# Minibinder designs against a heavy-metal-associated domain protein

The target was a heavy-metal-associated domain family protein from the Chlorobium/Pelodictyon group.

Target sequence: MKQDVRVEGMTCGGCERSVKEALMELEGVLSAEASFLENVVRVDYDPDMISIRAIMSVIVELGFRVVP

Starting minibinder sequence: NPIEASIALAWELLAPLEEMRAELPGSSGSARRLIKRDIAALAKVFLRRAKELVEEAKASGAPEESYRRIEERMIPRLRELLEEAEQ

Folding the sequences together gives this model.
Amino acid sequence: MKQDVRVEGMTCGGCERSVKEALMELEGVLSAEASFLENVVRVDYDPDMISIRAIMSVIVELGFRVVP
Amino acid sequence: NPIEASIALAWELLAPLEEMRAELPGSSGSARRLIKRDIAALAKVFLRRAKELVEEAKASGAPEESYRRIEERMIPRLRELLEEAEQ
Repeated sequence: MKQDVRVEGMTCGGCERSVKEALMELEGVLSAEASFLENVVRVDYDPDMISIRAIMSVIVELGFRVVP
Repeated sequence: NPIEASIALAWELLAPLEEMRAELPGSSGSARRLIKRDIAALAKVFLRRAKELVEEAKASGAPEESYRRIEERMIPRLRELLEEAEQ
């Protein structure tokens, strides 16, 4: 399942890499890409293995804000 | 008060896990299995980040009070939640 999550607070490529690495550690996340220029995190995940709620919680824990 | 702010921050990082944990008694089947997988996945990531933050704080010479609550309260609670979710 592919989803775009709107995210504020990423300011450089280091932030993008940190988000990607953390999300890829989650079982059930197939791929993740972050763009600070677009303010988006694009995730492909298995909704039977992990919820979007858990994915968003990781982004918030890293210090970024998820925007509706 | 900086100590109270640090405690509030630590509980804020745990809040989604504690909410998920509170949902377990009322859950069953695939929903319960997913909640447990969410808890385990989050606890693993939060443990690694908490340990990294403590190590960075120590390396930068931060006051012990800035990371003591993470080491003594947050990390043990995360380990407990992970262990419980994997049962």

All structures and binding outcomes here were predicted by computation, and none was measured experimentally.

## Design 1: E23A

The starting design served as the first reference. In its helix 1, E23, which formed a salt bridge with target R53, was changed to alanine. The mutation was predicted to weaken binding and was not kept. The binder could no longer be placed reliably on the target, probably because alanine offered no charge to pair with R53.

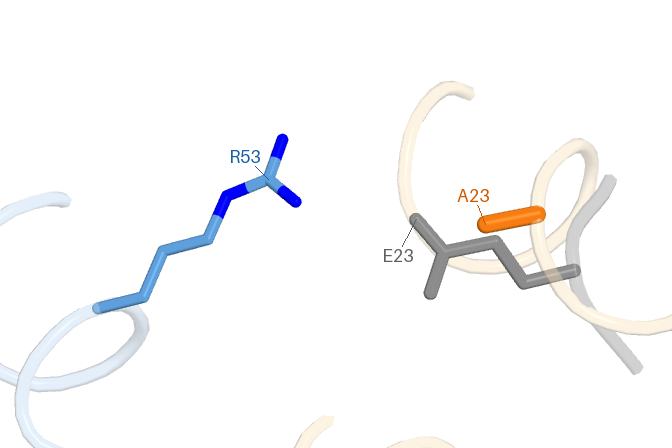
E23A beside target R53, with the old side chain in gray, the new one in orange and the target residue in blue. In every panel, a dashed line is a polar contact in that particular model; a bond that most other predictions lack is treated as absent in the text.

## Design 2: P2S

Serine replaced P2, which lay at the start of binder helix 1 and had no consistent contact with the target. Predicted binding was essentially unchanged, and the reference stayed the same. Serine did not engage the target either, suggesting that this position contributed little to the interface.

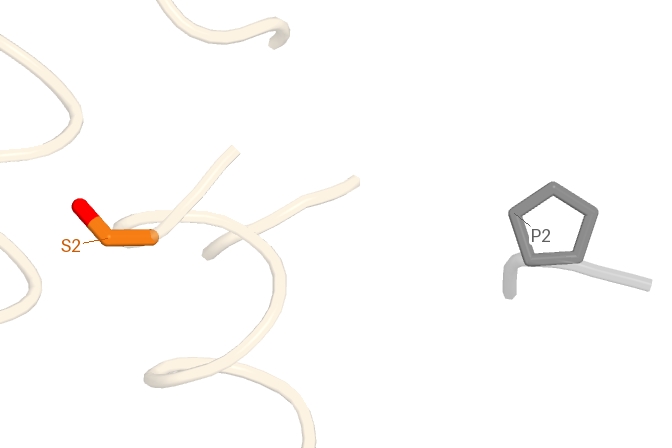
P2S, with the old binder superimposed on the new pose and no target residue near enough to show.

## Design 3: P16E

P16, in binder helix 1, only grazed target S57 and was changed to glutamate. This design was predicted to bind more tightly and became the reference. E16 formed a hydrogen bond with S57. The gain may have come from a longer side chain able to reach the serine hydroxyl, from removing a proline that strained the helix, or from both.

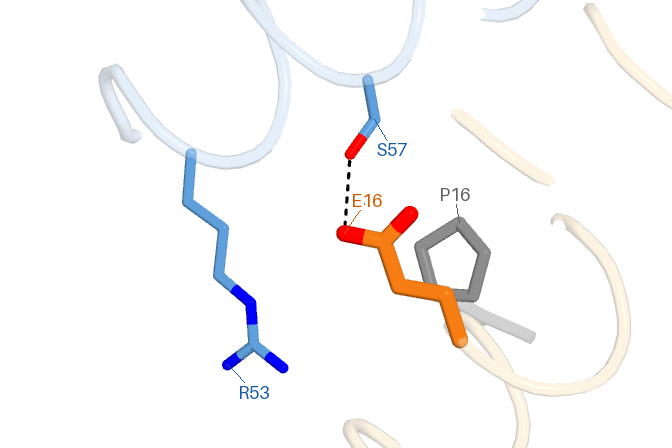
P16E with target R53 and S57.

## Design 4: D38E

D38, in binder helix 2, hydrogen-bonded to the backbone and side chain of target S51 and rested against target A54. It was lengthened to glutamate. The calculation strongly disfavored the mutation, so D38 stayed. No dependable binding arrangement emerged. Since the charge was preserved, the likely problem was geometry: an extra methylene could have pushed the carboxylate out of register with the target loop.

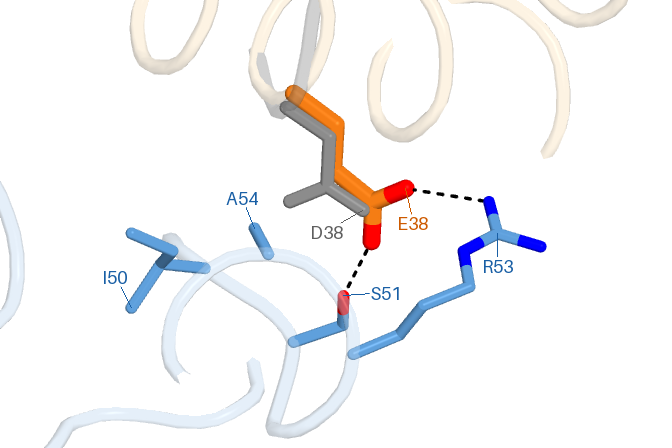
D38E with target I50, S51, R53 and A54.

## Design 5: E16R

Binder E16, the hydrogen-bond partner of target S57, was changed to arginine. The design was predicted to bind much more weakly, and E16 was retained. The modelled complex was uncertain. Reversing the charge may have cost the hydrogen bond while placing a bulky cation near target R53.

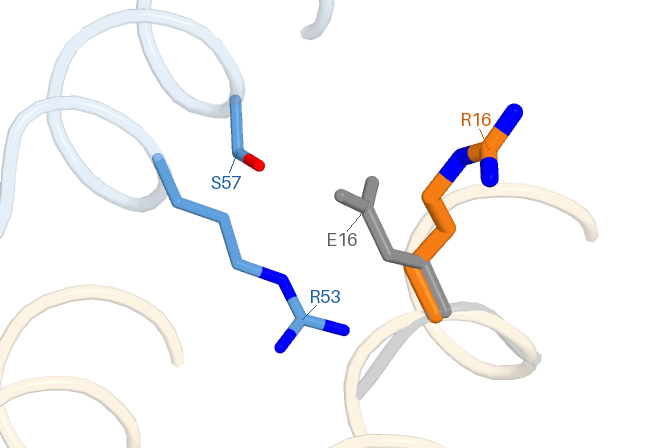
E16R superimposed on the reference pose, with target R53 and S57.

## Design 6: M20E

M20, in binder helix 1, lay against target R53 and was replaced by glutamate. This was predicted to weaken binding greatly and was dropped. The binder had no well-defined placement, although an acid beside arginine might have been expected to form a salt bridge. One possible cause lay within the binder, where E20 would have crowded negative charge between E16 and E23 on the same helical face.

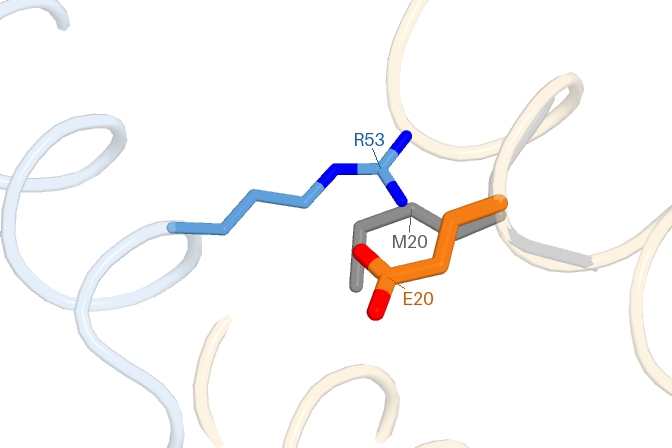
M20E overlaid on the reference pose, with target R53.

## Design 7: L34K

Lysine replaced L34, a residue of binder helix 2 that nestled against M49 and I50 in a target loop. The design was strongly disfavored by the calculation, leaving the reference unchanged. Its binding mode was unresolved. Methionine and isoleucine offer a nonpolar surface, which probably could not compensate a charged amine for the loss of surrounding water.

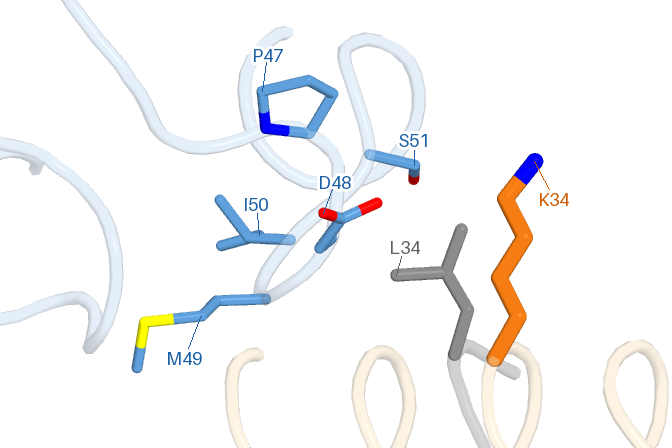
L34K with target P47, D48, M49, I50 and S51.

## Design 8: L42F

L42, in binder helix 2, sat against A54 and S57 on a target helix and was changed to phenylalanine. Much weaker binding was predicted, and leucine was kept. The calculation gave no trustworthy complex. Small residues such as alanine and serine let helices approach closely, so there may have been too little room for a rigid aromatic ring.

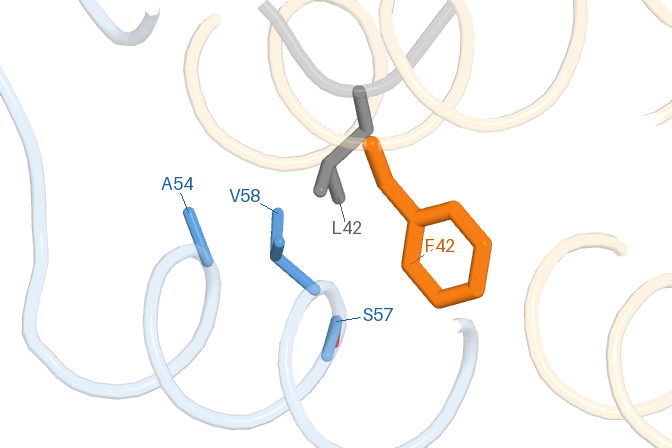
L42F with target A54, S57 and V58.

## Design 9: L34Y

Binder L34, in contact with target M49 and I50, was next changed to tyrosine. The mutation was predicted to weaken binding sharply and was discarded. The binder's position on the target became uncertain. Taken with L34K, this suggested that the loop suited a compact nonpolar side chain and poorly accommodated longer ones with polar tips.

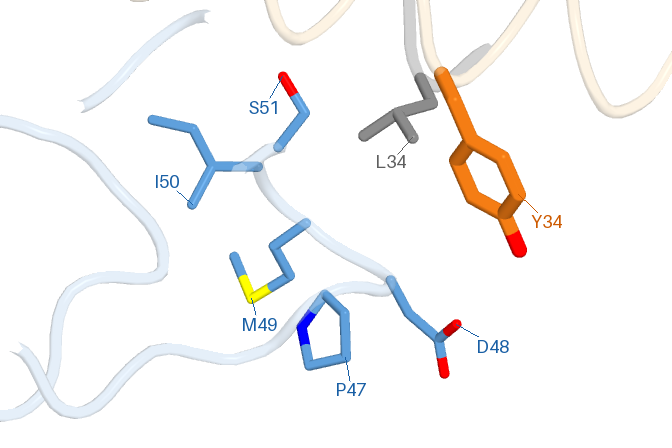
L34Y with target P47, D48, M49, I50 and S51.

## Design 10: D38L

Leucine was substituted for binder D38, which hydrogen-bonded to target S51 and touched target A54. The calculation heavily disfavored this design, and D38 again remained. No convincing docked arrangement was found. Leucine branches like aspartate, but its side chain cannot form hydrogen bonds. Together with D38E, the result implied that the site needed both the polar group and its short reach.

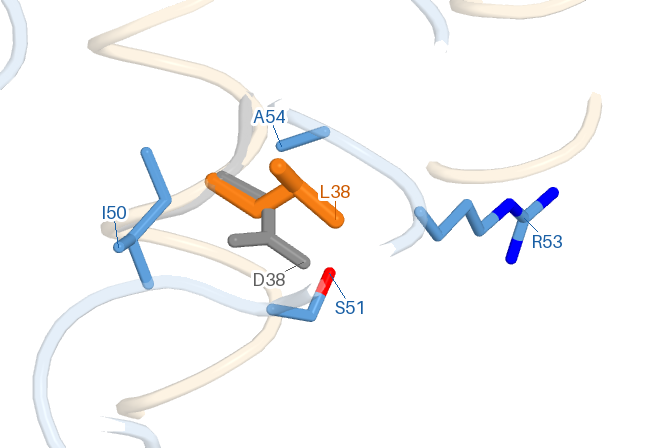
D38L superimposed on the reference pose, with target I50, S51, R53 and A54.

## Design 11: M20R

Binder M20, resting against target R53, was changed to arginine. The design was predicted to bind much more tightly and became the reference, now carrying P16E+M20R. R20 lay close to the like charge of R53, so the contacts with the target did not explain the gain. Arginine may instead have paired with the binder's own E16 and E23, each about a helical turn away, steadying helix 1. That interpretation would also fit the result for M20E.

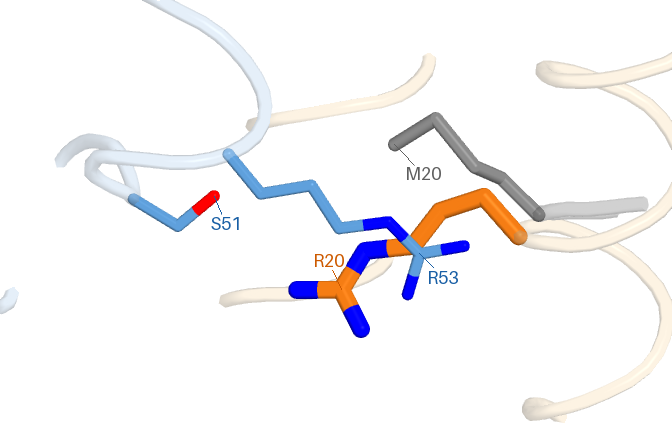
M20R with target S51 and R53.

## Design 12: S27L

S27, in a binder loop, had no persistent contact with the target and was changed to leucine. Binding was predicted to be far weaker, so serine stayed. The complex could not be modelled with confidence, and no direct contact of S27 accounted for the loss. A small polar residue may have been needed to shape the loop between the interface helices.

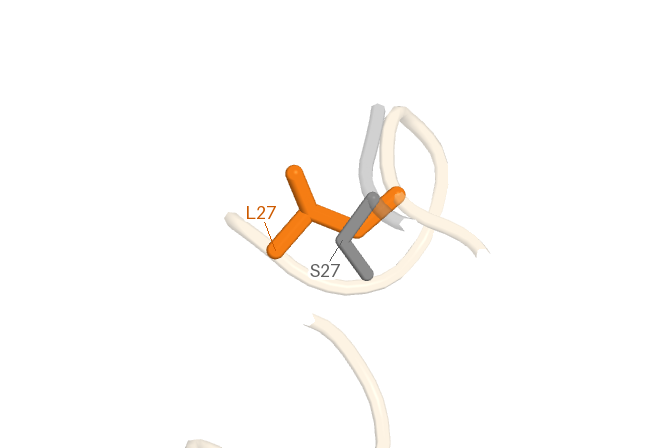
S27L, with no target residue close enough to show.

## Design 13: R37W

R37, in binder helix 2, hydrogen-bonded to the backbone of target D48 and lay along target M49. It was replaced by tryptophan. The mutation was strongly disfavored by the calculation and was not carried forward. The binder's orientation was left in doubt. Arginine combines a flexible aliphatic stem with a hydrogen-bonding tip, and a rigid indole probably could not fill both roles.

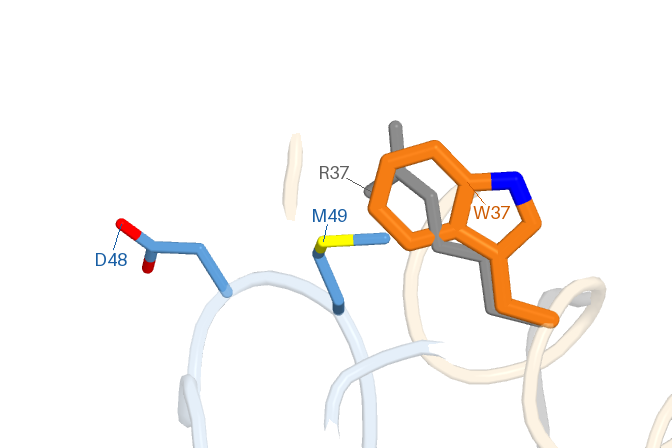
R37W with target D48 and M49.

## Design 14: V45A

In the reference, V45 of binder helix 2 made only glancing contact with target L26, V58 and E61. It was shortened to alanine. The design was predicted to bind much more weakly and was set aside. A45 had no consistent contact with the target. Although valine touched only lightly, it may have filled a space that alanine left open.

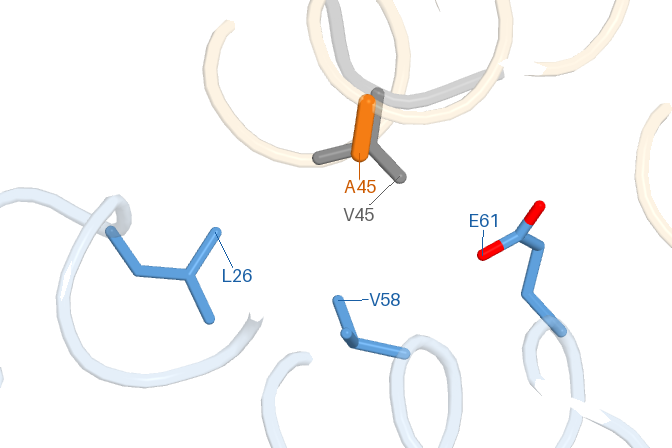
V45A with target L26, V58 and E61.

## Design 15: V45M

Binder V45, which brushed target L26, V58 and E61, was then changed to methionine. This too was predicted to weaken binding greatly, and valine was retained. M45 packed against target A22 and V58, while binder L34 gained contact with target S51. The added contacts did not explain the loss. With V45A, the result suggested a narrow size preference, the longer side chain perhaps shifting how helix 2 was seated.

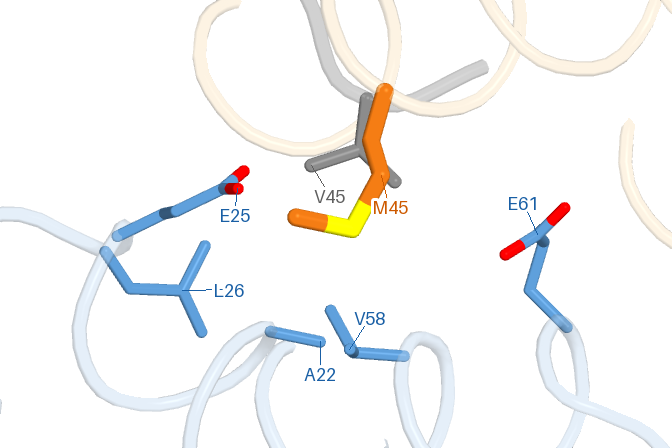
V45M with target A22, E25, L26, V58 and E61.

## Design 16: E71R

E71, in binder helix 3, had no persistent contact with the target and was changed to arginine. The mutation was predicted to strengthen binding, making P16E+M20R+E71R the reference. R71 did not engage the target either, so the effect was presumably indirect, perhaps through the charge balance or helix stability of the binder.

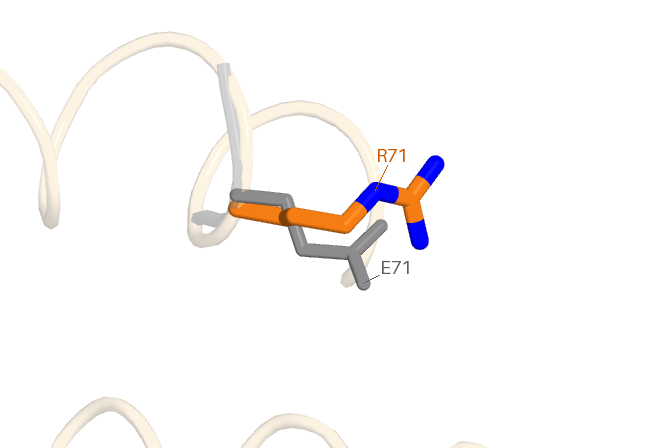
E71R, with no target residue within drawing range.

## Design 17: R48M

Methionine replaced R48 of binder helix 2, which formed a salt bridge with target E25. The calculation strongly disfavored the design, and R48 was kept. No reliable binding geometry was obtained. Methionine preserved much of the side chain's length but none of its charge, pointing to the lost salt bridge as the likely cause.

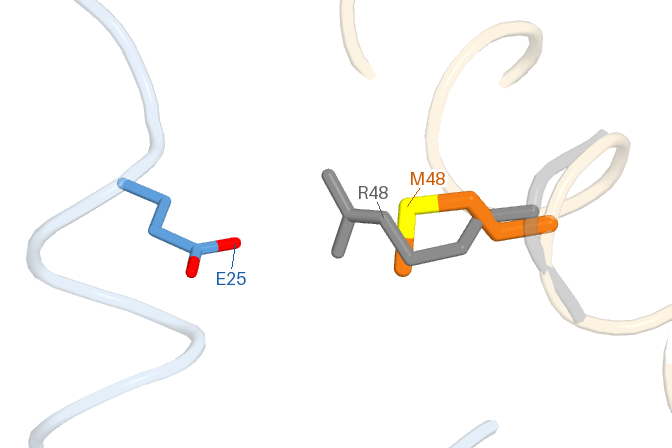
R48M with target E25.

## Design 18: R20D

Binder R20, close to the positively charged target R53, was changed to aspartate. The design was predicted to bind far more weakly, and the reference stood. The binder's placement was uncertain despite the apparently complementary charges. As with M20E, an acid between binder E16 and E23 may have unsettled helix 1.

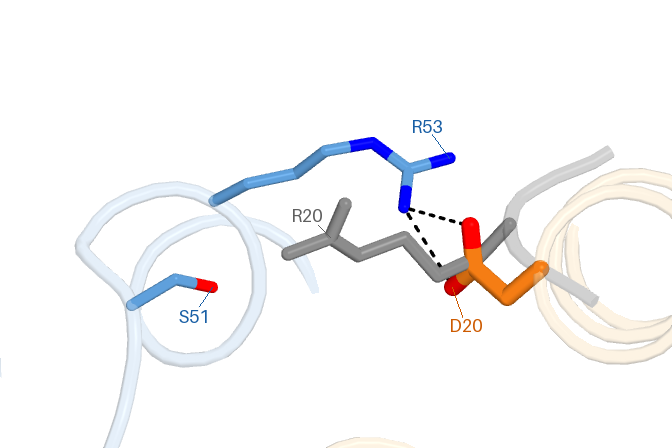
R20D with target S51 and R53.

## Final design: P16E+M20R+E71R

The best design overall carried P16E+M20R+E71R. It was predicted to bind much more tightly than the starting design, and its interface was modelled with confidence.

Final sequence: NPIEASIALAWELLAELEERRAELPGSSGSARRLIKRDIAALAKVFLRRAKELVEEAKASGAPEESYRRIRERMIPRLRELLEEAEQ

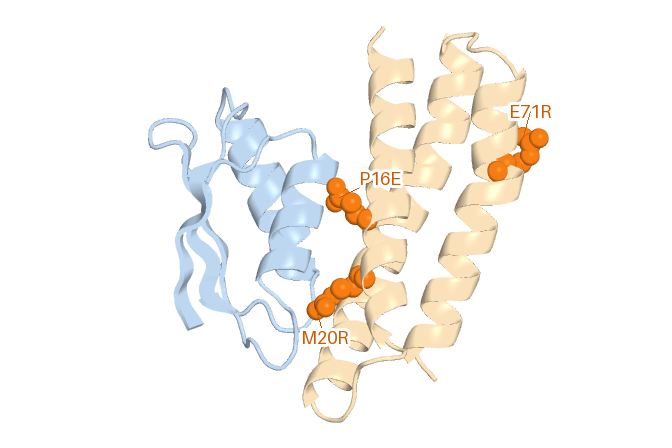
The whole final complex, with the target in pale blue, the binder in pale orange and the side chains changed by P16E+M20R+E71R as orange spheres.

## What the predictions favored against this target

Binder helix 2 carried most of the modelled interface. Against the target loop from D48 to S51, the predictions favored a compact hydrophobic L34 on I50, a flexible R37 reaching M49 and the D48 backbone, and a short acidic D38 hydrogen-bonded to S51. Farther along, they favored closely sized aliphatic residues, with L42 against target A54 and S57 and V45 against target E61, followed by a positive R48 paired with target E25. Binder L13, F46 and R49 also contacted target E61, with R49 forming a salt bridge, but these positions were never varied.

On binder helix 1, the calculation favored an acid at position 23 for target R53, glutamate at 16 and arginine at 20. The hydrogen bond from E16 to target S57 was not among the final contacts, and R20 sat beside a like charge, so these preferences may partly have reflected interactions within the binder. The same may have held for R71, which had no steady target contact.

The predictions argued against acids at binder position 20, arginine at 16, long polar-tipped residues at 34, aromatic rings at 37 or 42, a longer or nonpolar replacement for D38, resizing V45, and removing the charges of E23 or R48. They also disfavored leucine in place of loop residue S27, so a lack of target contact did not make a position safe to change.